Antibody mutants against an RNA-binding S4 domain-containing protein

The target is an RNA-binding S4 domain-containing protein from Sphingomonas.

Target sequence: MADSMRLDKFLWFARIVKTRSFAQAMAEQGHLRIDGRPIDRAAAPVRIGNILTFATHRGEVRTIRIEALPVRRGPPTEASACFQDLTPGN

Starting antibody Fv, with heavy (H:) and light (L:) chains each numbered sequentially: VH: EVQLVESGGGLVQPGGSLRLSCAASGFTFSDYSIHWVRQAPGKGLEWVARISLSKGTTRYADSVKGRFTISADTSKNTAYLQMNSLRAEDTAVYYCARVLSLGRVRGDFFAYWGQGTLVTVSS VL: DIQMTQSPSSLSASVGDRVTITCRASQDIEINMVNYLAWYQQKPGKAPKLLIYWGWILQSGVPSRFSGSGSGTDFTLTISSLQPEDFATYYCQQFLSETLTFGQGTKVEIK

Here is the predicted structure of the unmutated complex.
Amino acid sequence: MADSMRLDKFLWFARIVKTRSFAQAMAEQGHLRIDGRPIDRAAAPVRIGNILTFATHRGEVRTIRIEALPVRRGPPTEASACFQDLTPGN
Amino acid sequence: EVQLVESGGGLVQPGGSLRLSCAASGFTFSDYSIHWVRQAPGKGLEWVARISLSKGTTRYADSVKGRFTISADTSKNTAYLQMNSLRAEDTAVYYCARVLSLGRVRGDFFAYWGQGTLVTVSS
Amino acid sequence: DIQMTQSPSSLSASVGDRVTITCRASQDIEINMVNYLAWYQQKPGKAPKLLIYWGWILQSGVPSRFSGSGSGTDFTLTISSLQPEDFATYYCQQFLSETLTFGQGTKVEIK
Repeated sequence: MADSMRLDKFLWFARIVKTRSFAQAMAEQGHLRIDGRPIDRAAAPVRIGNILTFATHRGEVRTIRIEALPVRRGPPTEASACFQDLTPGN
Repeated sequence: EVQLVESGGGLVQPGGSLRLSCAASGFTFSDYSIHWVRQAPGKGLEWVARISLSKGTTRYADSVKGRFTISADTSKNTAYLQMNSLRAEDTAVYYCARVLSLGRVRGDFFAYWGQGTLVTVSS
Repeated sequence: DIQMTQSPSSLSASVGDRVTITCRASQDIEINMVNYLAWYQQKPGKAPKLLIYWGWILQSGVPSRFSGSGSGTDFTLTISSLQPEDFATYYCQQFLSETLTFGQGTKVEIK
């Protein structure tokens, strides 16, 4: 239905992070890019086809492509269907 | 608190040998790779060697292959650099360094460094 | 081996200046938007200090005036407003290869 959603909701619903507050912190600290562009807002819109690149708090890098916009934080199989992992060495 | 302390540097003649030690604390030693990075006086940084305890592998810079051996003793939380057939160009401060974290992607950049130990190779 | 070339070799600047240091890799060190590049600061007599990793991620405890940018082969470290404690030598480092290499360094001095 909607063609975009908030970055922080996507990260949380797709189970990329454990809490929405961590997603907000990651975005606001500049640890995430959308399609190679730096983001400093947790509410930044994301869409199917966007590529997210970010580092975890442990310094591990990840790159994903959004495949679907989830409407809830569902079970892991539903969450993993929302993105394709493009991280090198996977 | 992560700590790395180098020792074993000193003055040695060309062709001689030294063994450097890197005593580690504050983390699970066997989970991480340990690297040696050196810096000749007034010069830049040069990577020397790596040991990955989790993979059981080693790697060396071409400039030291066959002369230097990196090893570790997990019971002592200590890595070693055995340096044989030393040359004047090996004169440097030798740092041991630890990566930030081990993840799915190899991340050989160094968040933790020792204070360095000076090796002088001179007649 | 992947050679890393920094520019300039040295520069003089005043407190408050914006400082830009560049680093060029001899081959592409980016895979799927992941940049295999780190930046370090080193003061005389001290070990290097990690500033930035994966090209643009700021290490914990590093002031936000430091930033990294660039992709592929061309990378930039920017200090937005130089502070007295920022006078040091800066190194870039690639880690795409298992044979790690550093740039030759850029010395930032007081004008």

All structures and binding changes here come from a model's predictions for each mutant, not from measurements.

What does L:Asn32Tyr/L:Met33Asn/L:Tyr53His/L:Trp56Gln do to the starting design? Computed binding goes down sharply, and the mutant is not carried forward. Originally, L:Asn32 in CDR-L1 hydrogen-bonds with the target's Thr63 and Leu86, and L:Met33 rests against its Asp35 and Ile51. Framework residue L:Tyr53 meets target Gly59, while L:Trp56 in CDR-L2 covers target His31, Leu32, Arg33 and Thr53. Trading methionine and tryptophan for amides plausibly removes useful packing, but the mutant cannot be placed reliably and no single mutation can be blamed.

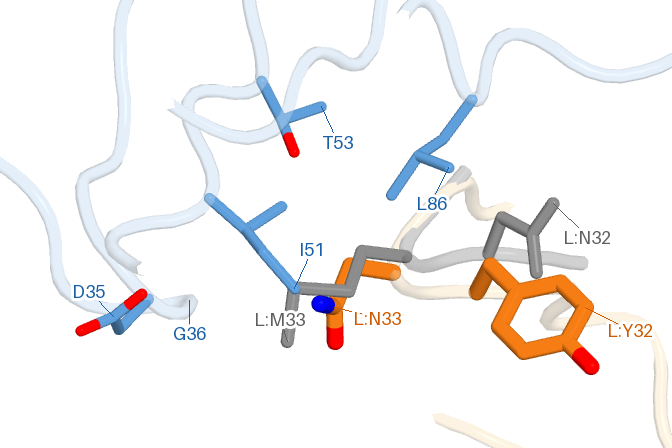
L:Asn32Tyr/L:Met33Asn is overlaid on the earlier pose, with old side chains gray, new ones orange, and target residues including Asp35, Ile51 and Leu86 blue. The close-ups each come from a single predicted structure, whose polar contacts are dashed; only those that persist from model to model count as bonds in the text.

How does H:Val105Thr, in CDR-H3, fare? It ranks better and becomes the running best. Valine packs against the target's Val61 and Pro88. Threonine keeps the Val61 contact and hydrogen-bonds to the backbone of Pro88. The two side chains are nearly the same shape, so the gain probably comes from a hydroxyl placed where the target offers a backbone partner.

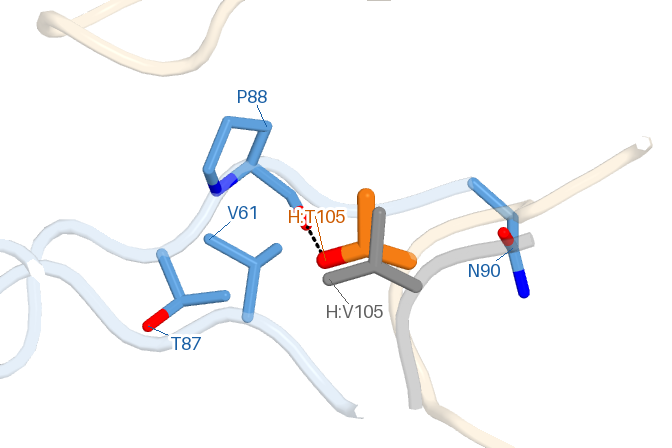
H:Val105Thr is shown with target Val61, Thr87, Pro88 and Asn90.

What happens with H:Gly103His, in the same loop? Computed binding goes down. Glycine only grazes target Glu60 and Asn90, and histidine finds no lasting partner. H:Leu100 gains packing on target Gly59, but H:Arg104 loses its salt bridge to target Asp85, and H:Thr105 trades Val61 and Pro88 for Glu60. Glycine may allow a loop shape that positions its neighbors well.

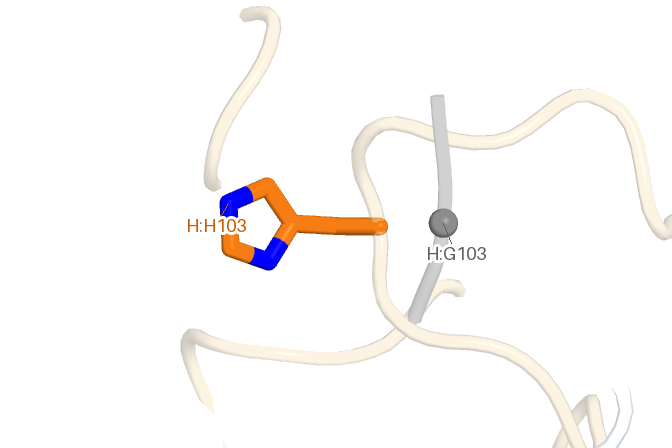
H:Gly103His is shown with the old binder overlaid on the new pose and no target residue near enough to draw.

Does H:Ile34Met, in CDR-H1, change anything? The ranking stays about level, and the running best is unchanged. Neither side chain makes steady contact with the target, which fits a neutral exchange of hydrophobic residues.

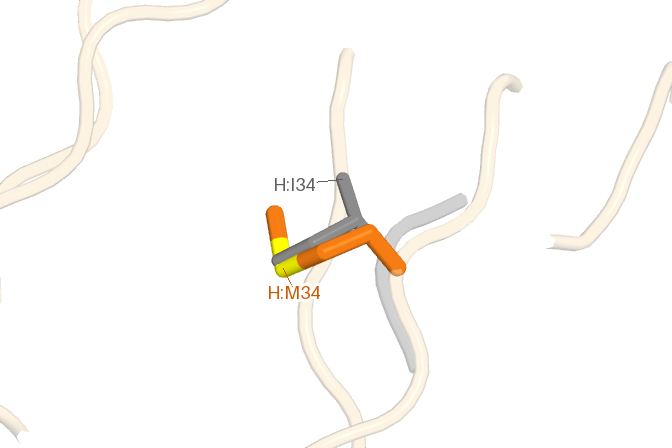
H:Ile34Met is shown, with no target residue close enough to appear.

Where does H:Ser101Asp/L:Ile57Val land? It ranks worse than the running best. H:Ser101 in CDR-H3 packs against target Arg58 and hydrogen-bonds to its backbone; aspartate replaces this with a salt bridge. In CDR-L2, the shorter valine keeps target Ala55 but loses His31. L:Tyr36 picks up target Pro88, while H:Thr105 loses its hydrogen bond there. The new charge pair evidently does not offset the losses, though either mutation could be responsible.

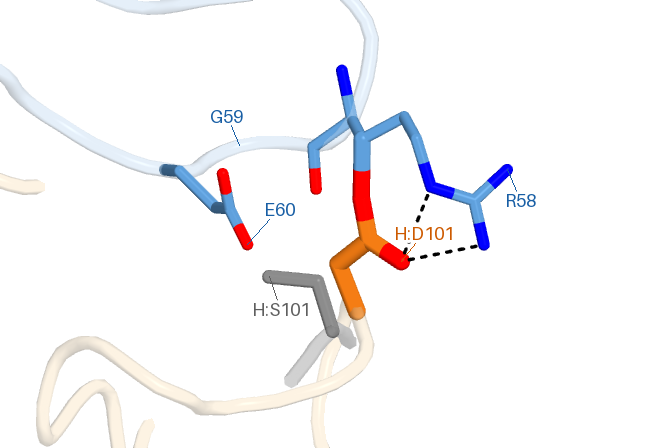
H:Ser101Asp is shown beside target Arg58, Gly59 and Glu60.

What about L:Leu58Asn, in CDR-L2? Computed binding is essentially unchanged, and the mutation is set aside. Leucine just brushes target His31 and asparagine has no steady contact, so there seems to be little at stake in this swap.

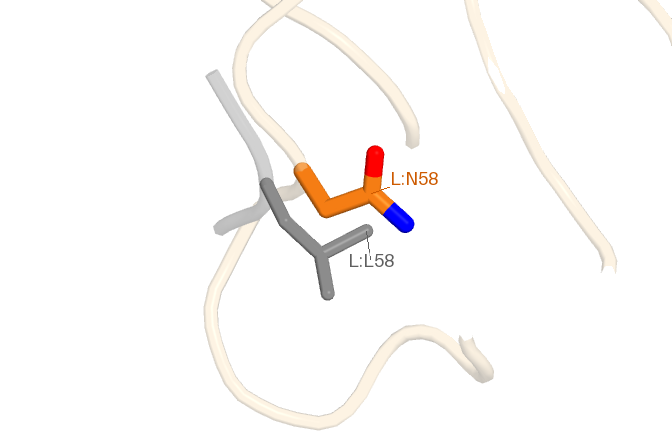
L:Leu58Asn is shown, with no target residue within drawing range.

What is the effect of H:Arg104Gly/H:Arg106Ile/L:Tyr53Arg/L:Ile57Pro? The mutant ranks far worse. In the running best, H:Arg104 pairs with target Asp85, and both arginines hydrogen-bond to target Asn90 through their backbones. L:Tyr53 contacts target Gly59, and L:Ile57 contacts His31 and Ala55. Glycine cannot form the salt bridge, and proline may distort CDR-L2, but without a dependable pose for the mutant these remain guesses.

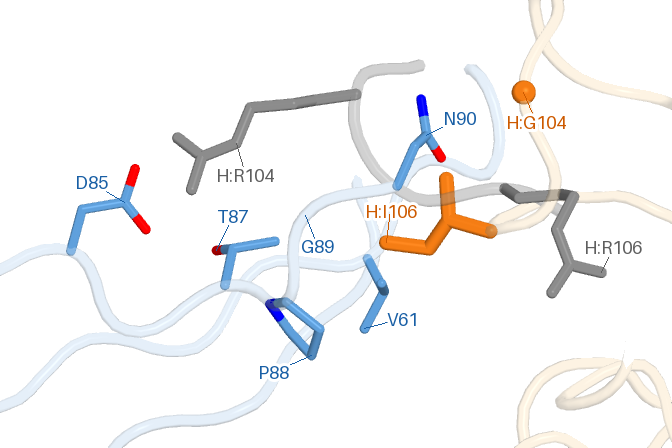
H:Arg104Gly/H:Arg106Ile is overlaid on the earlier pose near target Asp85, Pro88 and Asn90.

How does H:Arg104Lys/H:Thr105Val compare with the running best? Computed binding goes down. Lysine keeps the positive charge and a backbone hydrogen bond to target Asn90, but loses the Asp85 salt bridge. Valine packs on target Val61 and Pro88 without threonine's hydrogen bond. Since valine has already ranked below threonine, the reversal alone could explain the result, leaving the cost of lysine uncertain.

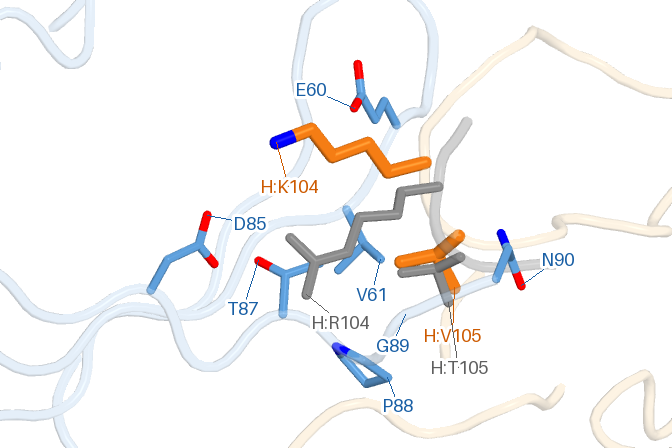
H:Arg104Lys/H:Thr105Val is shown with target Val61, Asp85, Pro88 and Asn90.

What comes of H:Leu100Gln/H:Thr105Phe, both in CDR-H3? This pair ranks worse. Glutamine, like leucine, only skims target Arg58 and Gly59. Phenylalanine packs against target Glu60, Arg62 and Thr87, and its backbone bonds to Glu60 and Val61. However, the Pro88 hydrogen bond is gone, and H:Arg104 loses Asp85 while gaining a backbone bond to Glu60. The ring may force the loop into a less favorable arrangement.

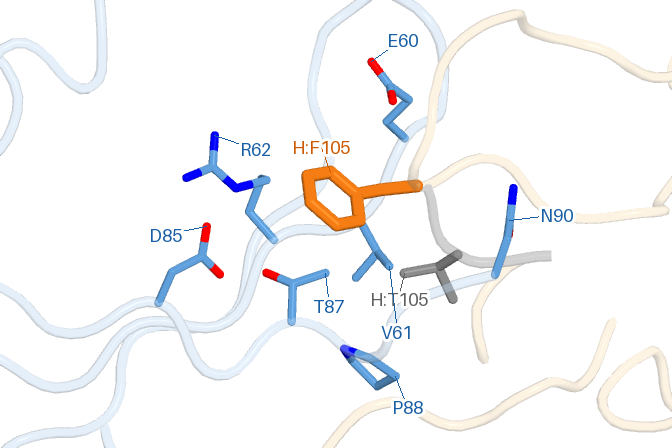
H:Thr105Phe is shown among target Glu60, Val61, Arg62, Thr87 and Pro88.

How does the same loop respond to H:Gly103Lys/H:Arg106Asn? Computed binding goes down. Neither new residue engages the target steadily, and the backbone bond from H:106 to target Asn90 disappears. Although H:Leu102 gains target Arg58, H:Arg104 loses Asp85 and H:Thr105 loses Val61 and Pro88. These losses echo H:Gly103His, suggesting that replacing the glycine contributes.

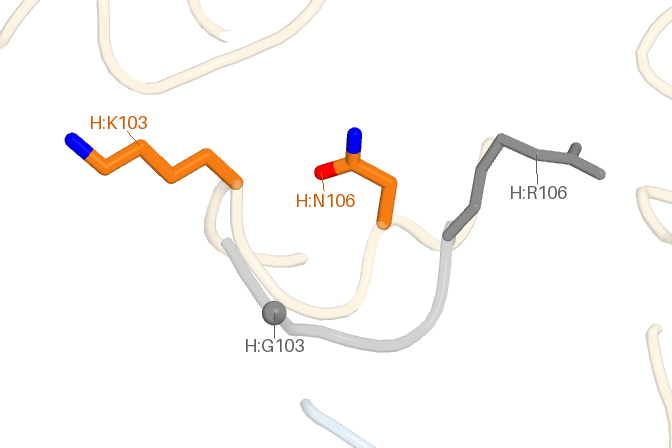
H:Gly103Lys/H:Arg106Asn is shown with the old binder laid over the new pose and no target residue near enough to draw.

What does H:Leu53Thr/L:Tyr36Phe/L:Tyr53His/L:Ile57Phe bring? Computed binding goes up, and all four mutations enter the running best. L:Phe57 keeps target His31 and Ala55 and adds Phe54. In CDR-L1, L:Phe36 packs against target Pro88, which tyrosine hardly reached. L:His53 only brushes target Thr56 and Gly59, and H:53 in CDR-H2 has no steady contact before or after. Elsewhere, H:Leu100 settles against target Arg58 and Gly59, while L:Trp56 loses Leu32.

Better aromatic packing is a plausible cause, but the credit cannot be divided. L:Tyr53His also appears in the first mutant, a reminder that a group's outcome says little about each member.

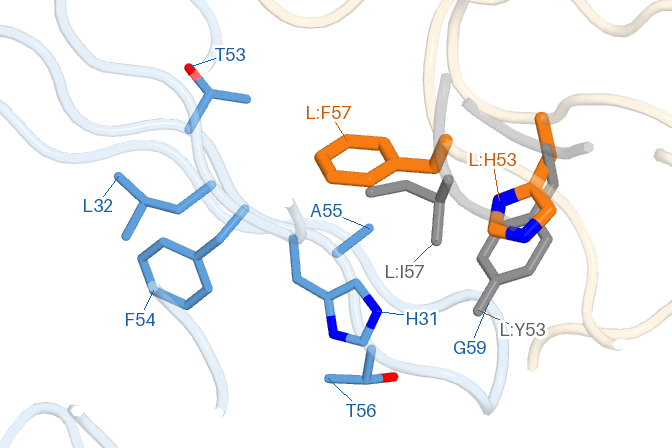
L:Ile57Phe/L:Tyr53His is shown with target His31, Phe54, Ala55, Thr56 and Gly59.

What does H:Thr105Phe do on its own? It ranks worse than the new running best. Phenylalanine packs against target Arg62 and Thr87 and bonds backbone to backbone with Val61, giving up threonine's packing on Val61 and its hydrogen bond to Pro88. With the mutation isolated, a small polar side chain looks better suited here than a large ring.

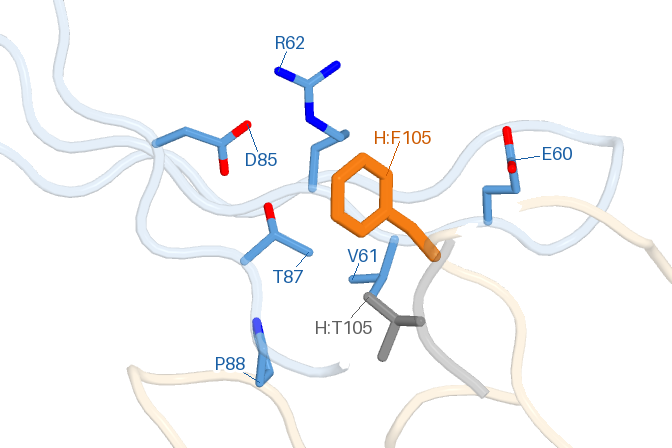
H:Thr105Phe is shown near target Val61, Arg62, Thr87 and Pro88.

And L:Asn32Ile, in CDR-L1? Computed binding goes down. Isoleucine retains the backbone hydrogen bond to target Thr63 and packs against Thr63 and Leu86, but its side chain cannot bond to the Leu86 backbone as asparagine's does. L:Val34 also loses Thr63, while L:Trp56 regains target Leu32. The amide's hydrogen bond appears to be worth more than the added hydrophobic contact.

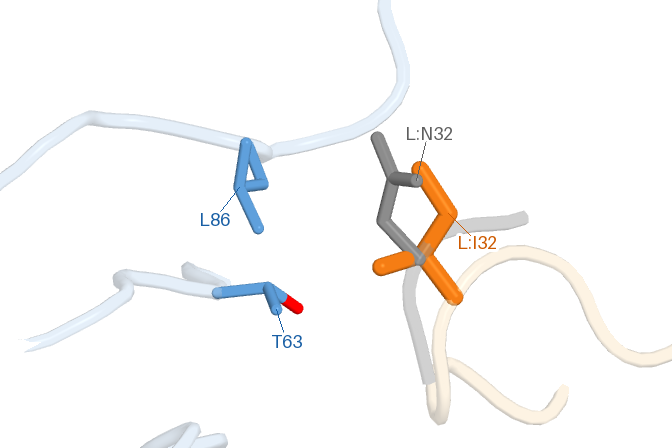
L:Asn32Ile is shown beside target Thr63 and Leu86.

Where does H:Thr105Ile/L:Phe57Ile place? It ranks far worse. H:Ile105 packs against target Val61, Thr87 and Pro88 but has no hydroxyl for the Pro88 backbone. L:Ile57 keeps only target Ala55, losing His31 and Phe54. H:Leu100 also leaves target Arg58 and Gly59, and L:Val34 leaves Thr63, though L:Trp56 recovers Leu32. The large drop probably reflects weakening two parts of the interface at once.

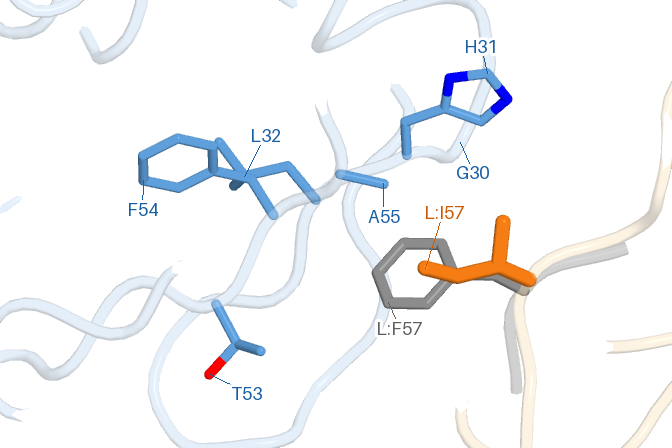
L:Phe57Ile is shown with target His31, Phe54 and Ala55.

What happens when CDR-H3 carries H:Leu100Trp/H:Gly103Tyr? Computed binding goes down steeply. In the running best, leucine lies against target Arg58 and Gly59, and glycine just reaches Glu60. Two bulky rings may crowd the loop or change its shape, but the model gives no trustworthy pose from which to read new contacts.

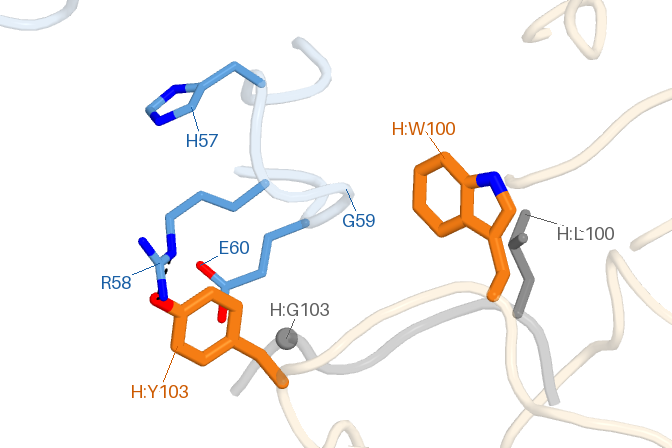
H:Leu100Trp/H:Gly103Tyr is overlaid near target His57, Arg58, Gly59 and Glu60.

How does H:Gly103Gln/L:Asn32Leu turn out? The pair ranks far worse. Glutamine makes no steady target contact, although H:Thr105 gains packing on target Glu60. Leucine only grazes target Thr63 and Leu86, losing the hydrogen bonds asparagine makes with them. Other replacements at each position have also ranked worse alone, so both mutations may contribute.

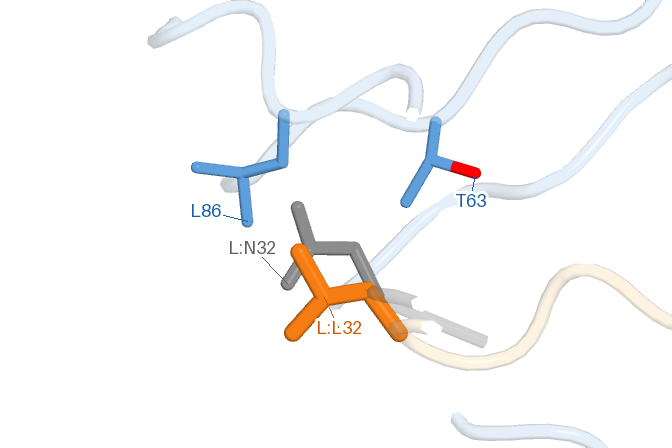
L:Asn32Leu is shown with target Thr63 and Leu86.

What does H:Ile34Met/L:Leu58Asn do? Computed binding goes up, making this mutant the running best. H:Met34, like isoleucine, has no steady target contact, and L:Asn58 makes only a faint one with target His31, where leucine now has none. Each mutation is neutral alone in an earlier background, and the contacts do not explain their joint gain.

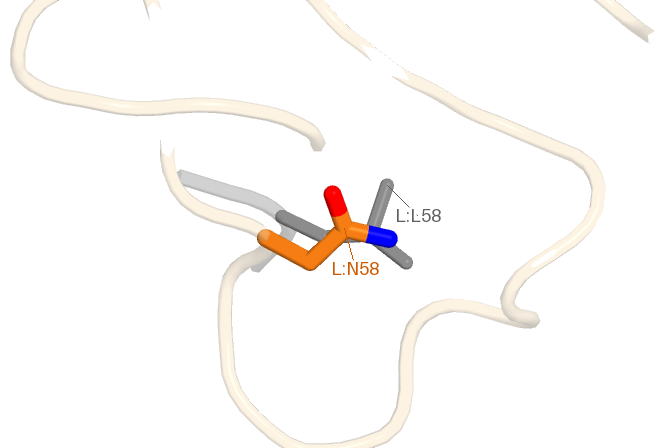
L:Leu58Asn is shown, with no target residue close enough to draw.

That mutant is the best overall. It carries H:Ile34Met/H:Leu53Thr/H:Val105Thr/L:Tyr36Phe/L:Tyr53His/L:Ile57Phe/L:Leu58Asn, ranks far better than the starting design, and has a confidently predicted interface.

Final sequence: VH: EVQLVESGGGLVQPGGSLRLSCAASGFTFSDYSMHWVRQAPGKGLEWVARISTSKGTTRYADSVKGRFTISADTSKNTAYLQMNSLRAEDTAVYYCARVLSLGRTRGDFFAYWGQGTLVTVSS VL: DIQMTQSPSSLSASVGDRVTITCRASQDIEINMVNFLAWYQQKPGKAPKLLIHWGWFNQSGVPSRFSGSGSGTDFTLTISSLQPEDFATYYCQQFLSETLTFGQGTKVEIK

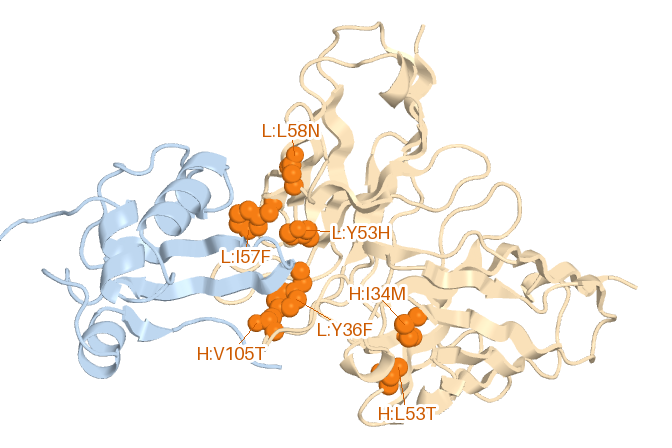
The whole final complex is shown with the target pale blue, the binder pale orange, and side chains that differ from the start as orange spheres.

What, then, does this target want from a binder? Along its Asp85 to Asn90 stretch, the predictions favor well-placed polar groups. The clearest cases, each tested alone, are threonine at H:105, bonding to the backbone of target Pro88 while packing on Val61, and asparagine at L:32, bonding to the backbone of target Leu86. They also favor glycine at H:103, probably for loop shape, and, less certainly, arginine at H:104 to pair with target Asp85.

Around those bonds, the best predicted design relies on close packing. L:Phe57 and L:Trp56 cover the target's His31 to Arg33 and Thr53 to Ala55, L:Met33 meets target Ile51, and L:Trp54 lies on target Val61. L:Ile31, L:Val34 and L:Phe36 gather around target Pro88, while H:Leu100 and H:Ser101 hold target Arg58. These preferences are less secure, because the positions change only in groups or not at all.

The predictions argue against adding a side chain at H:103, putting purely hydrophobic residues at H:105 or L:32, and probably shrinking L:57. They give no reason to trade an existing hydrogen bond for extra packing or a new salt bridge, since the mutants that make those trades rank worse.